The target was the nicotinamide-nucleotide amidohydrolase PncC from Alphaproteobacteria.

Target sequence: MLPDTFLARMPDALMRLRTAGRRIVTAESCTGGLLAASLTHAAGSSDVVAGGFVTYSNSMKHHTLGVSLNLLERHGAVSREVAAAMAQGALAHAPDANMAVSITGIAGPGGAVPDKPVGLVWFGTACGGQVDTVSHVFAGTRTEIRAQAVRIALSLLLDHADRLNAG

Starting nanobody, numbered sequentially along the chain: AVQLQASGGGFVQPGGSLRLSCAASGFTVEFSSMGWFRQAPGKEREFVSSILALTDITNYADSVKGRFTISRDNSKNTVYLQMNSLRAEDTATYYCAKAVELSSAILPVYWGQGTQVTVSS

Folding the sequences together gives this model.
Amino acid sequence: MLPDTFLARMPDALMRLRTAGRRIVTAESCTGGLLAASLTHAAGSSDVVAGGFVTYSNSMKHHTLGVSLNLLERHGAVSREVAAAMAQGALAHAPDANMAVSITGIAGPGGAVPDKPVGLVWFGTACGGQVDTVSHVFAGTRTEIRAQAVRIALSLLLDHADRLNAG
Amino acid sequence: AVQLQASGGGFVQPGGSLRLSCAASGFTVEFSSMGWFRQAPGKEREFVSSILALTDITNYADSVKGRFTISRDNSKNTVYLQMNSLRAEDTATYYCAKAVELSSAILPVYWGQGTQVTVSS
């Protein structure tokens, strides 16, 4: 669960996204729906949040979001390529959304593989035909890694809103 | 209109400290990613530090890690750069920027006016 102090900022964050004309869809894996829950915490969020997908397994990523099996086999679920495909897939399946954000990562305590440590999280954003990806390696417990991932996903949504409003 | 006012530069001896301020108007610092950049004479502008929108997550160039600290005060709509253990190599004009995180980099979107930091014996 995200802290009350973070959730208290959500009405202002949503107003910022609303003013930018953003209609958000989420695609979450390791965060298990925490981003969508945070976004919908405030009353009136339905003007901004179209919905979200929780695609925890690779099968769900493939069947629900259209992430190709080739990408999953070649790069693994926690990768630039899968994060991009998850965001694109979410946007494609949410006709009333105009921006998507995806989260796929290794929240721990296990799950590290060579070159992918615990705390590695890839993010994708899709908006207006543009797709971007970002990664972070977070420190801390599983709970702390998941919370940091939610914060970054929201930061990315705000950053993209700023770019469209930068005049 | 977006405006950024950087201040707090000056002359300081090696090993000394300075605190730079960046007062913002026309947008809310809490909901924007912000960065500090610097440009030494004859060199290109380089990244120094960033703080990401709505989070306390910060990044630093390797050359300043452990010596510089970025922070913000949302009540004053202001970002700070605390610079400790200053070296001659830190001499530069320092710029504050409204930025975005894109392609795993901090990209400036709007620049403030610079403030000069001079570190010399």
């Amino acid at each position: 669960m995200l802290p009350d102090t973070f959730l208290a900022r959500m009405p202002d964050a949503l107003m910022r996204l609303r003013t930018a004309g953003r209609r958000i869809v989420t695609a979450e894996s390791c965060t298990g729906g925490l981003l969508a829950a945070s976004l919908t915490h405030a009353a009136g969020s339905s003007d901004v949040v179209a919905g979200g997908f929780v695609t925890y397994s690779n099968s769900m990523k493939h069947h629900t979001l259209g992430v190709s099996l080739n990408l999953l086999e070649r790069h693994g679920a926690v990768s630039r390529e899968v994060a991009a495909a998850m965001a694109q897939g979410a946007l494609a399946h949410a006709p009333d959304a105009n921006m998507a954000v995806s989260i796929t990562g290794i929240a721990g305590p296990g799950g590290a593989v060579p070159d992918k440590p615990v705390g590695l999280v890839w993010f994708g954003t899709a908006c207006g035909g543009q797709v971007d990806t970002v990664s972070h390696v977070f420190a801390g417990t599983r709970t702390e890694i998941r919370a940091q991932a939610v914060r970054i996903a929201l930061s990315l949504l705000l950053d993209h809103a700023d770019r469209l409003n930068a005049g | 209109a977006v405006q950024l006012q950087a201040s707090g530069g000056g002359f300081v001896q090696p090993g000394g400290s300075l605190r730079l301020s960046c007062a913002a108007s026309g947008f809310t610092v809490e909901f924007s990613s912000m960065g500090w950049f610097r440009q030494a004479p004859g060199k290109e502008r380089e990244f120094v530090s960033s703080i990401l929108a709505l989070t306390d997550i910060t990044n630093y160039a390797d050359s300043v890690k452990g010596r510089f600290t970025i922070s913000r005060d949302n009540s004053k709509n202001t970002v700070y750069l605390q610079m400790n253990s200053l070296r001659a190599e830190d001499t530069a004009t320092y710029y504050c920027a409204k930025a975005v995180e894109l392609s795993s980099a901090i990209l400036p979107v709007y620049w403030g006016q610079g403030t000069q930091v001079t570190v010399s014996s």

All structures and changes in binding described here were predicted, not measured.

The first candidate carried L52->Y/T55->Q/L102->I. In the binder's CDR2, L52 had grazed target H136, I152 and S155, and T55 had rested on target R151; in CDR3, L102 had lain against target D132 and R163. For these replacements, the predicted binding verdict was unfavorable. No reliable pose emerged, so contacts could not explain the loss, and the starting design remained the parent sequence.

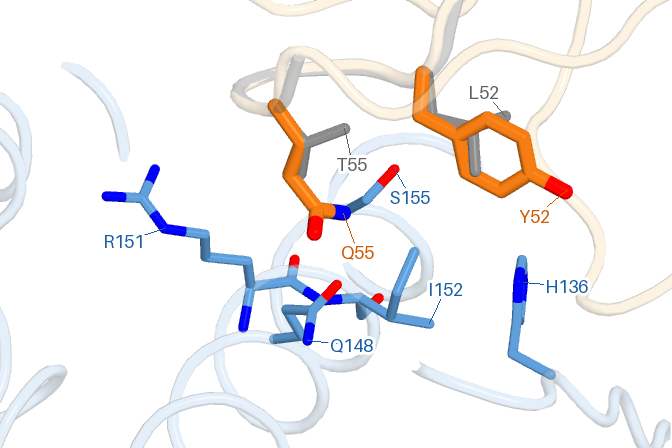
T55->Q and L52->Y are overlaid on the parent's pose near target H136, R151, I152 and S155, with old side chains gray, new ones orange and target residues blue. Here and below, any dashes link polar atoms that lie close in one sampled model; the text goes by what most predictions agree on, which may be fewer bonds.

The next candidate was E30->Q/K98->R/V100->Y. Binder E30, in CDR1, had formed a salt bridge with target R9. In CDR3, K98 had paired with target D162 while sitting near the positive target R16, and V100 had leaned on target D159. The binder bearing these replacements was predicted to stick to the target less well than the parent sequence. It could not be placed with confidence. Removing the charge that paired with target R9 may have contributed, but that change was not tested alone.

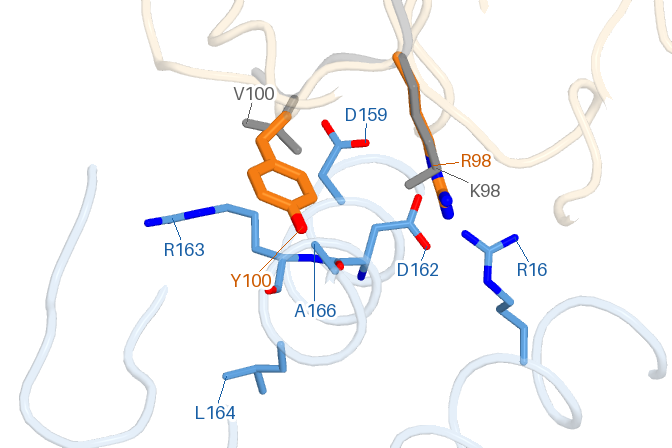
V100->Y and K98->R are overlaid on the parent's pose near target R16, D159, D162 and R163.

E30->W/T55->Y/V100->E changed a residue in each binder loop, where the old side chains had met target R9, R151 and D159, respectively. This candidate underperformed the parent sequence in modelled binding. Its pose was uncertain. On chemical grounds, tryptophan could not have kept the salt bridge to target R9, and glutamate may have been repelled by target D159.

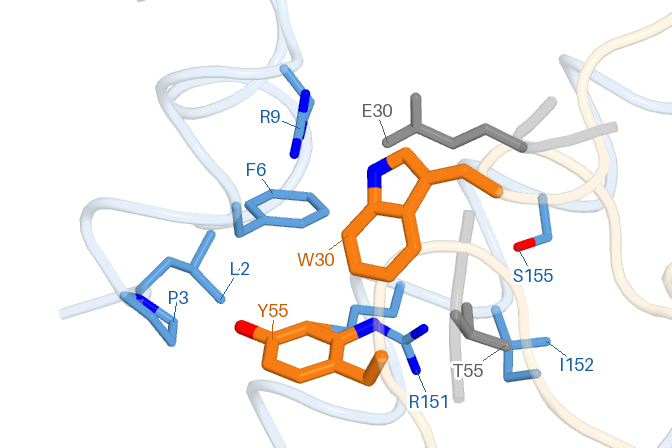
T55->Y and E30->W are shown with target F6, R9, R151 and I152.

F31->L was a single replacement in CDR1, where the phenylalanine had lain against target D12, A13 and L158. Predicted engagement of the target by this variant intensified greatly. The leucine still touched target D12 and L158, gave up A13, and made a backbone hydrogen bond to target R16. A smaller, nonaromatic side chain probably fitted this helical surface more easily while still covering the hydrophobic target L158. This candidate became the parent sequence.

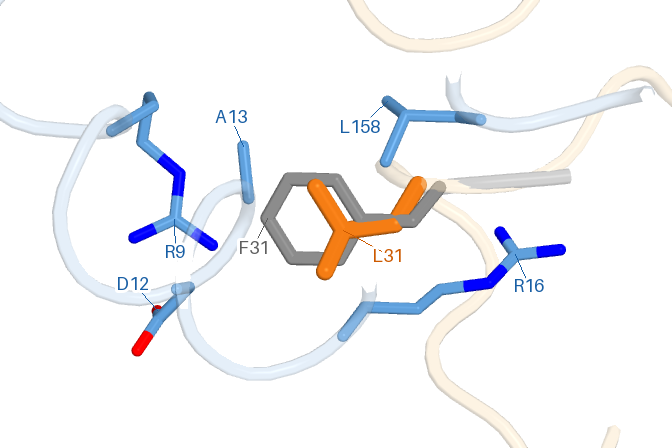
F31->L is shown with target R9, D12, A13, R16 and L158.

In D56->I/L102->T/A105->G, binder L102 had rested on target D132, whereas D56 in CDR2 and A105 in CDR3 had lacked any lasting contact. Swapping in these residues left the nanobody a far stronger predicted binder. Binder I56 and G105 also found no steady partner, and T102 only brushed target D132, T133, V134 and H160, but binder V100 gained contact with target H160. The smaller residues may have let CDR3 settle closer, although the contacts explained little of so large a gain and no replacement could be credited alone. All three were carried forward in the parent sequence.

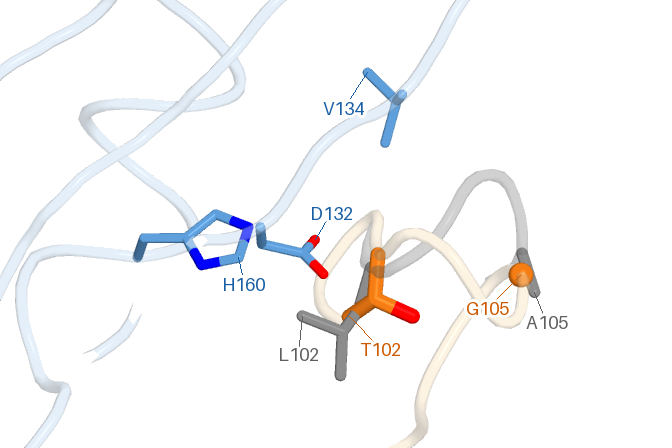
L102->T and A105->G are shown with target D132, V134 and H160.

K98->Y/A99->I/S103->F lay entirely in CDR3. Binder K98 had formed the salt bridge with target D162, A99 had skimmed target D159, and S103 had hydrogen-bonded to target D132 and T133. Looking at this combination, the computed binding verdict was unfavorable. Binder Y98 made a hydrogen bond in place of the salt bridge, and I99 remained marginal. Binder F103 reached target R80 and W122 and kept its backbone bonds, but lacked the side-chain bond to target D132. Elsewhere, binder S33 gained a bond to target S155, and binder E101 slipped off target L156. The new contacts apparently did not repay those lost.

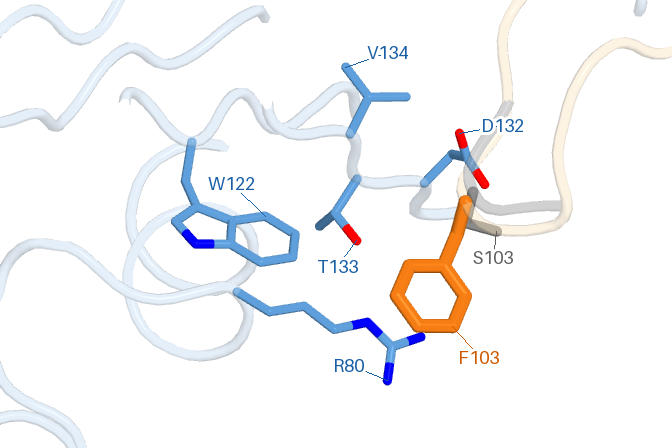
S103->F is shown with target R80, W122, D132 and T133.

A53->Y altered a CDR2 alanine that had sat against target S155 and hydrogen-bonded to it through the backbone. The binder bearing this replacement was predicted to stick far worse than the parent sequence. No dependable pose was found. With the binder's backbone so close to the target helix, there was probably room for a methyl group but not for an aromatic ring.

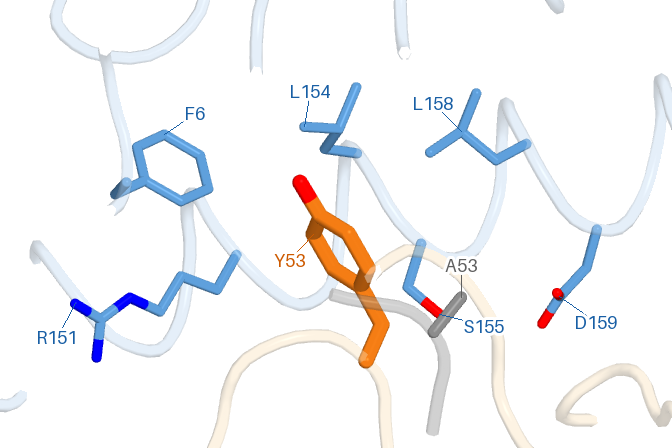
A53->Y is shown with target R151, L154, S155 and L158.

Next came L31->F/V100->A/E101->R. Binder L31 had touched target D12 and L158, and binder V100 had touched target D159 and H160. E101, in CDR3, had lain across target V134 and L156, hydrogen-bonding to target H136 and, through its backbone, to target D159 and H160. This candidate fell far short of the parent sequence in modelled binding. Binder F31 met target F6, R9, A13 and L158, and binder A100 met target D159 and R163. Binder R101 stayed on target L156 but lost V134, H136 and H160. Binder S33 and A53 also lost backbone bonds, and binder E30 gained a salt bridge to target R151, suggesting that the whole interface had shifted to a poorer fit.

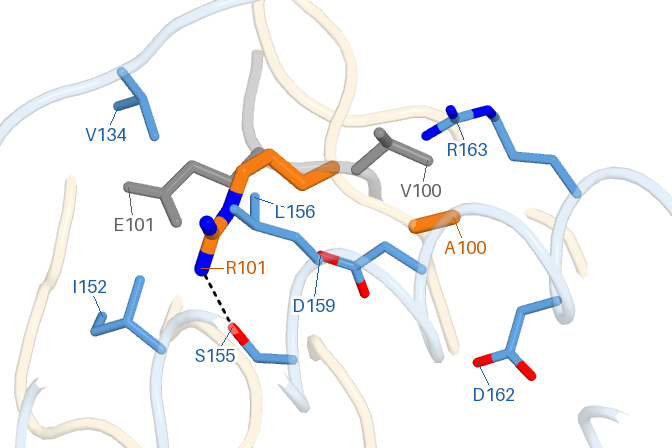
E101->R and V100->A are shown with target V134, L156, D159 and R163.

L31->Y changed only the CDR1 leucine that had rested on target D12 and L158. Predicted engagement of the target by this variant waned sharply. The complex could not be modelled with confidence. Since phenylalanine had also fared much worse than leucine here, the site probably accommodated aromatic rings poorly.

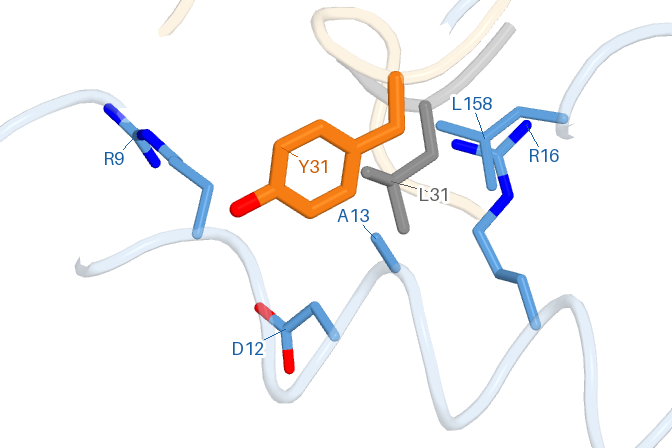
L31->Y is shown with target D12, A13, R16 and L158.

A99->M/V100->R/E101->M replaced a continuous stretch of CDR3. Binder A99 had grazed target D159, binder V100 and E101 had both engaged target D159 and H160, and E101 had also reached target V134, H136 and L156. Swapping in this set left the nanobody a far weaker predicted binder. There was no trustworthy pose to inspect. Methionine was unlikely to preserve the hydrogen bond to target H136, and the added bulk may have disturbed the loop.

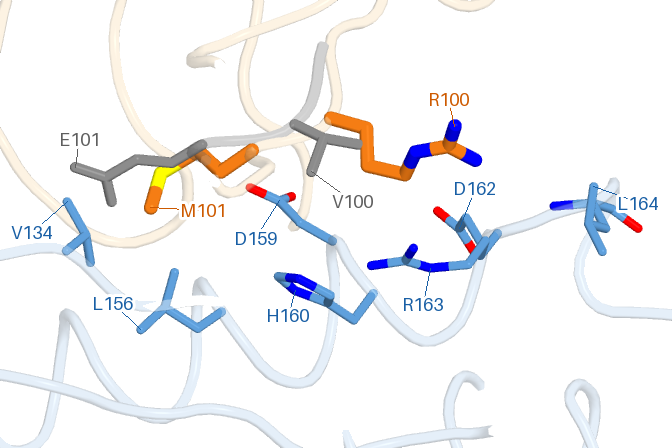
E101->M and V100->R are shown with target V134, L156, D159, H160 and R163.

V100->R was then made alone, at the binder valine that had leaned on target D159 and H160. The predicted binding verdict on this replacement was unfavorable. The arginine kept both partners and also reached target R163, bringing positive charges together. That repulsion plausibly outweighed any attraction to target D159, with which no salt bridge formed. The loss was smaller than in the preceding candidate, suggesting that one or both methionines had added to the cost there.

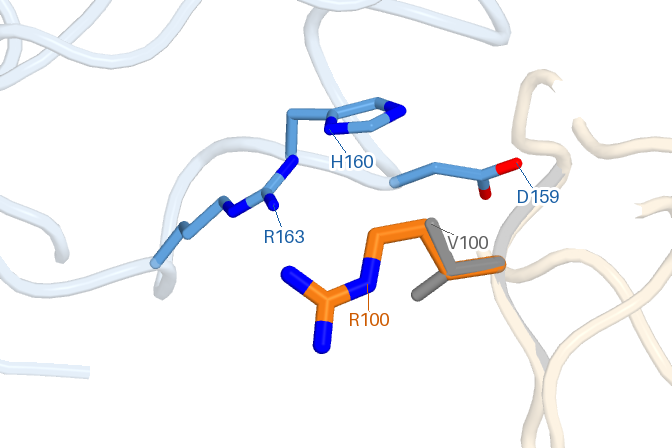
V100->R is shown with target D159, H160 and R163.

E101->I/T102->V/S103->H covered the part of CDR3 beside the target strand from D132 to H136. Binder E101 had bonded to target H136, binder T102 had made only glancing contacts, and binder S103 had bonded to target D132 and T133. The binder bearing these replacements was expected to stick less well than the parent sequence. Binder I101 kept target L156 and a backbone bond to D159, binder V102 stayed peripheral, and binder H103 touched target W122. These positions no longer hydrogen-bonded to the strand, and binder S33 lost its bonds to target D159. New packing by binder L52 and T55 on target I152 seemingly could not compensate.

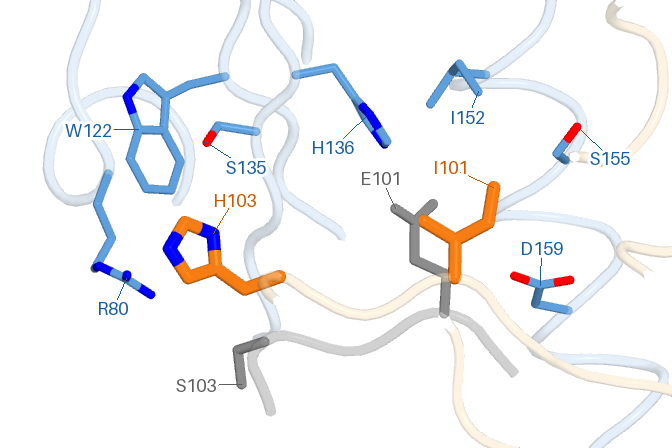
E101->I and S103->H are shown with target R80, W122, H136 and D159.

S103->W changed only the binder serine, which had held target D132 through both side chain and backbone, and target T133 backbone to backbone. This candidate underperformed the parent sequence in computed binding. The tryptophan kept the backbone bonds and lay against target R80, but the side-chain bond to target D132 disappeared, as did a backbone bond from binder L54 to target R151. Consistent with the phenylalanine and histidine candidates, a small hydroxyl seemed more useful here than a large ring.

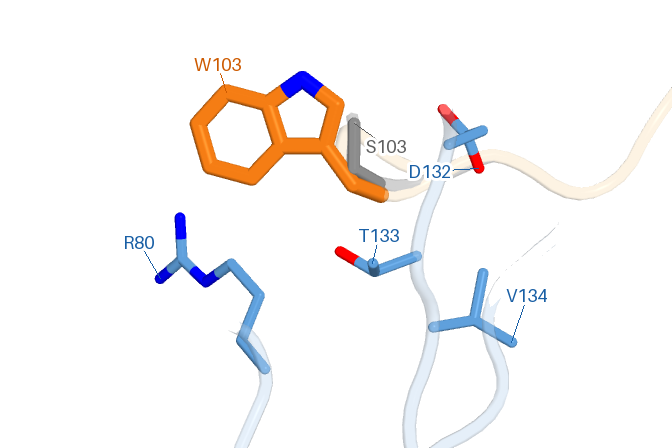
S103->W is shown with target R80, D132, T133 and V134.

T102->E replaced the CDR3 threonine that had lightly touched target D132, T133, V134 and H160. Modelled engagement of the target by this variant waned. The glutamate formed a salt bridge with target R163 but also sat close to the negative target D132. Repulsion, perhaps with the cost of partly shielding a charge from water, probably exceeded the benefit of the new pair.

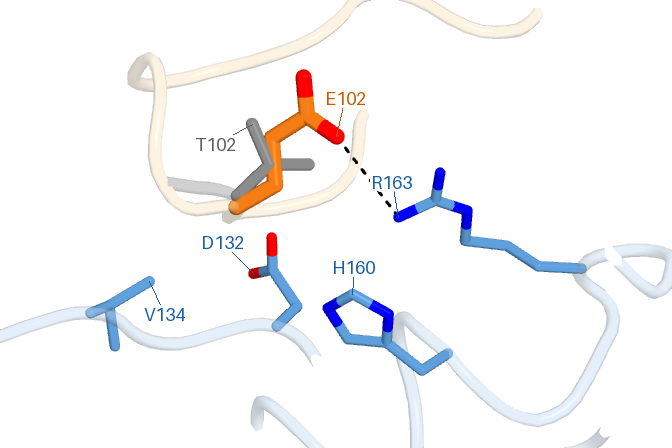
T102->E is shown with target D132, V134, H160 and R163.

I57->L/E101->L/T102->V spanned CDR2 and CDR3. Binder I57 had nestled against target F138 and I152, binder E101 had covered target V134 and L156 while bonding to H136, and binder T102 had made only light contact. Swapping in these residues left the nanobody a weaker predicted binder. Binder L57 kept target I152 but lost F138. Binder L101 preserved the packing and backbone bonds but not the bond to target H136, binder V102 remained marginal, and binder S103 let go of target D132. The lost hydrogen bonds were a likely cause, although their effect could not be separated from the change in CDR2.

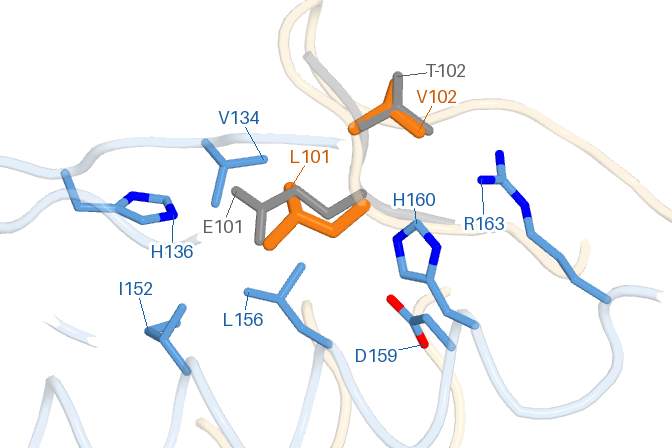
E101->L and T102->V are shown with target V134, H136, L156, D159 and H160.

The best design overall carried F31->L/D56->I/L102->T/A105->G. It had a confidently modelled interface and was predicted to bind far better than the starting nanobody.

Final sequence: AVQLQASGGGFVQPGGSLRLSCAASGFTVELSSMGWFRQAPGKEREFVSSILALTIITNYADSVKGRFTISRDNSKNTVYLQMNSLRAEDTATYYCAKAVETSSGILPVYWGQGTQVTVSS

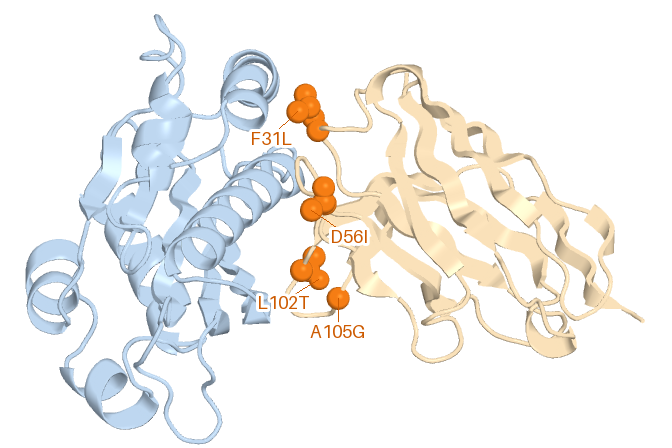
The whole final complex is shown with the target pale blue, the binder pale orange and the side chains that differ from the start as orange spheres.

Against the target's helices, the predictions favored leucine at binder position 31, beside target D12 and L158, and a small residue at 53, against target S155. Binder L54 and I57 supplied hydrophobic packing, on target L154 and L158 and on target F138 and I152, respectively. The favored design also kept salt bridges from binder E30 and K98 to target R9 and D162, and hydrogen bonds from binder S33 to target D159, although none of these supporting positions was varied alone.

In CDR3, the predictions favored a compact, uncharged valine at 100, a glutamate at 101 that could both pack and bond to target H136, a neutral threonine at 102, and a serine at 103 bonding to target D132. They disfavored aromatic rings at binder positions 31, 53 and 103, a positive charge at 100, a negative charge at 102, and combinations that gave up hydrogen bonds to the target's strand for more hydrophobic side chains.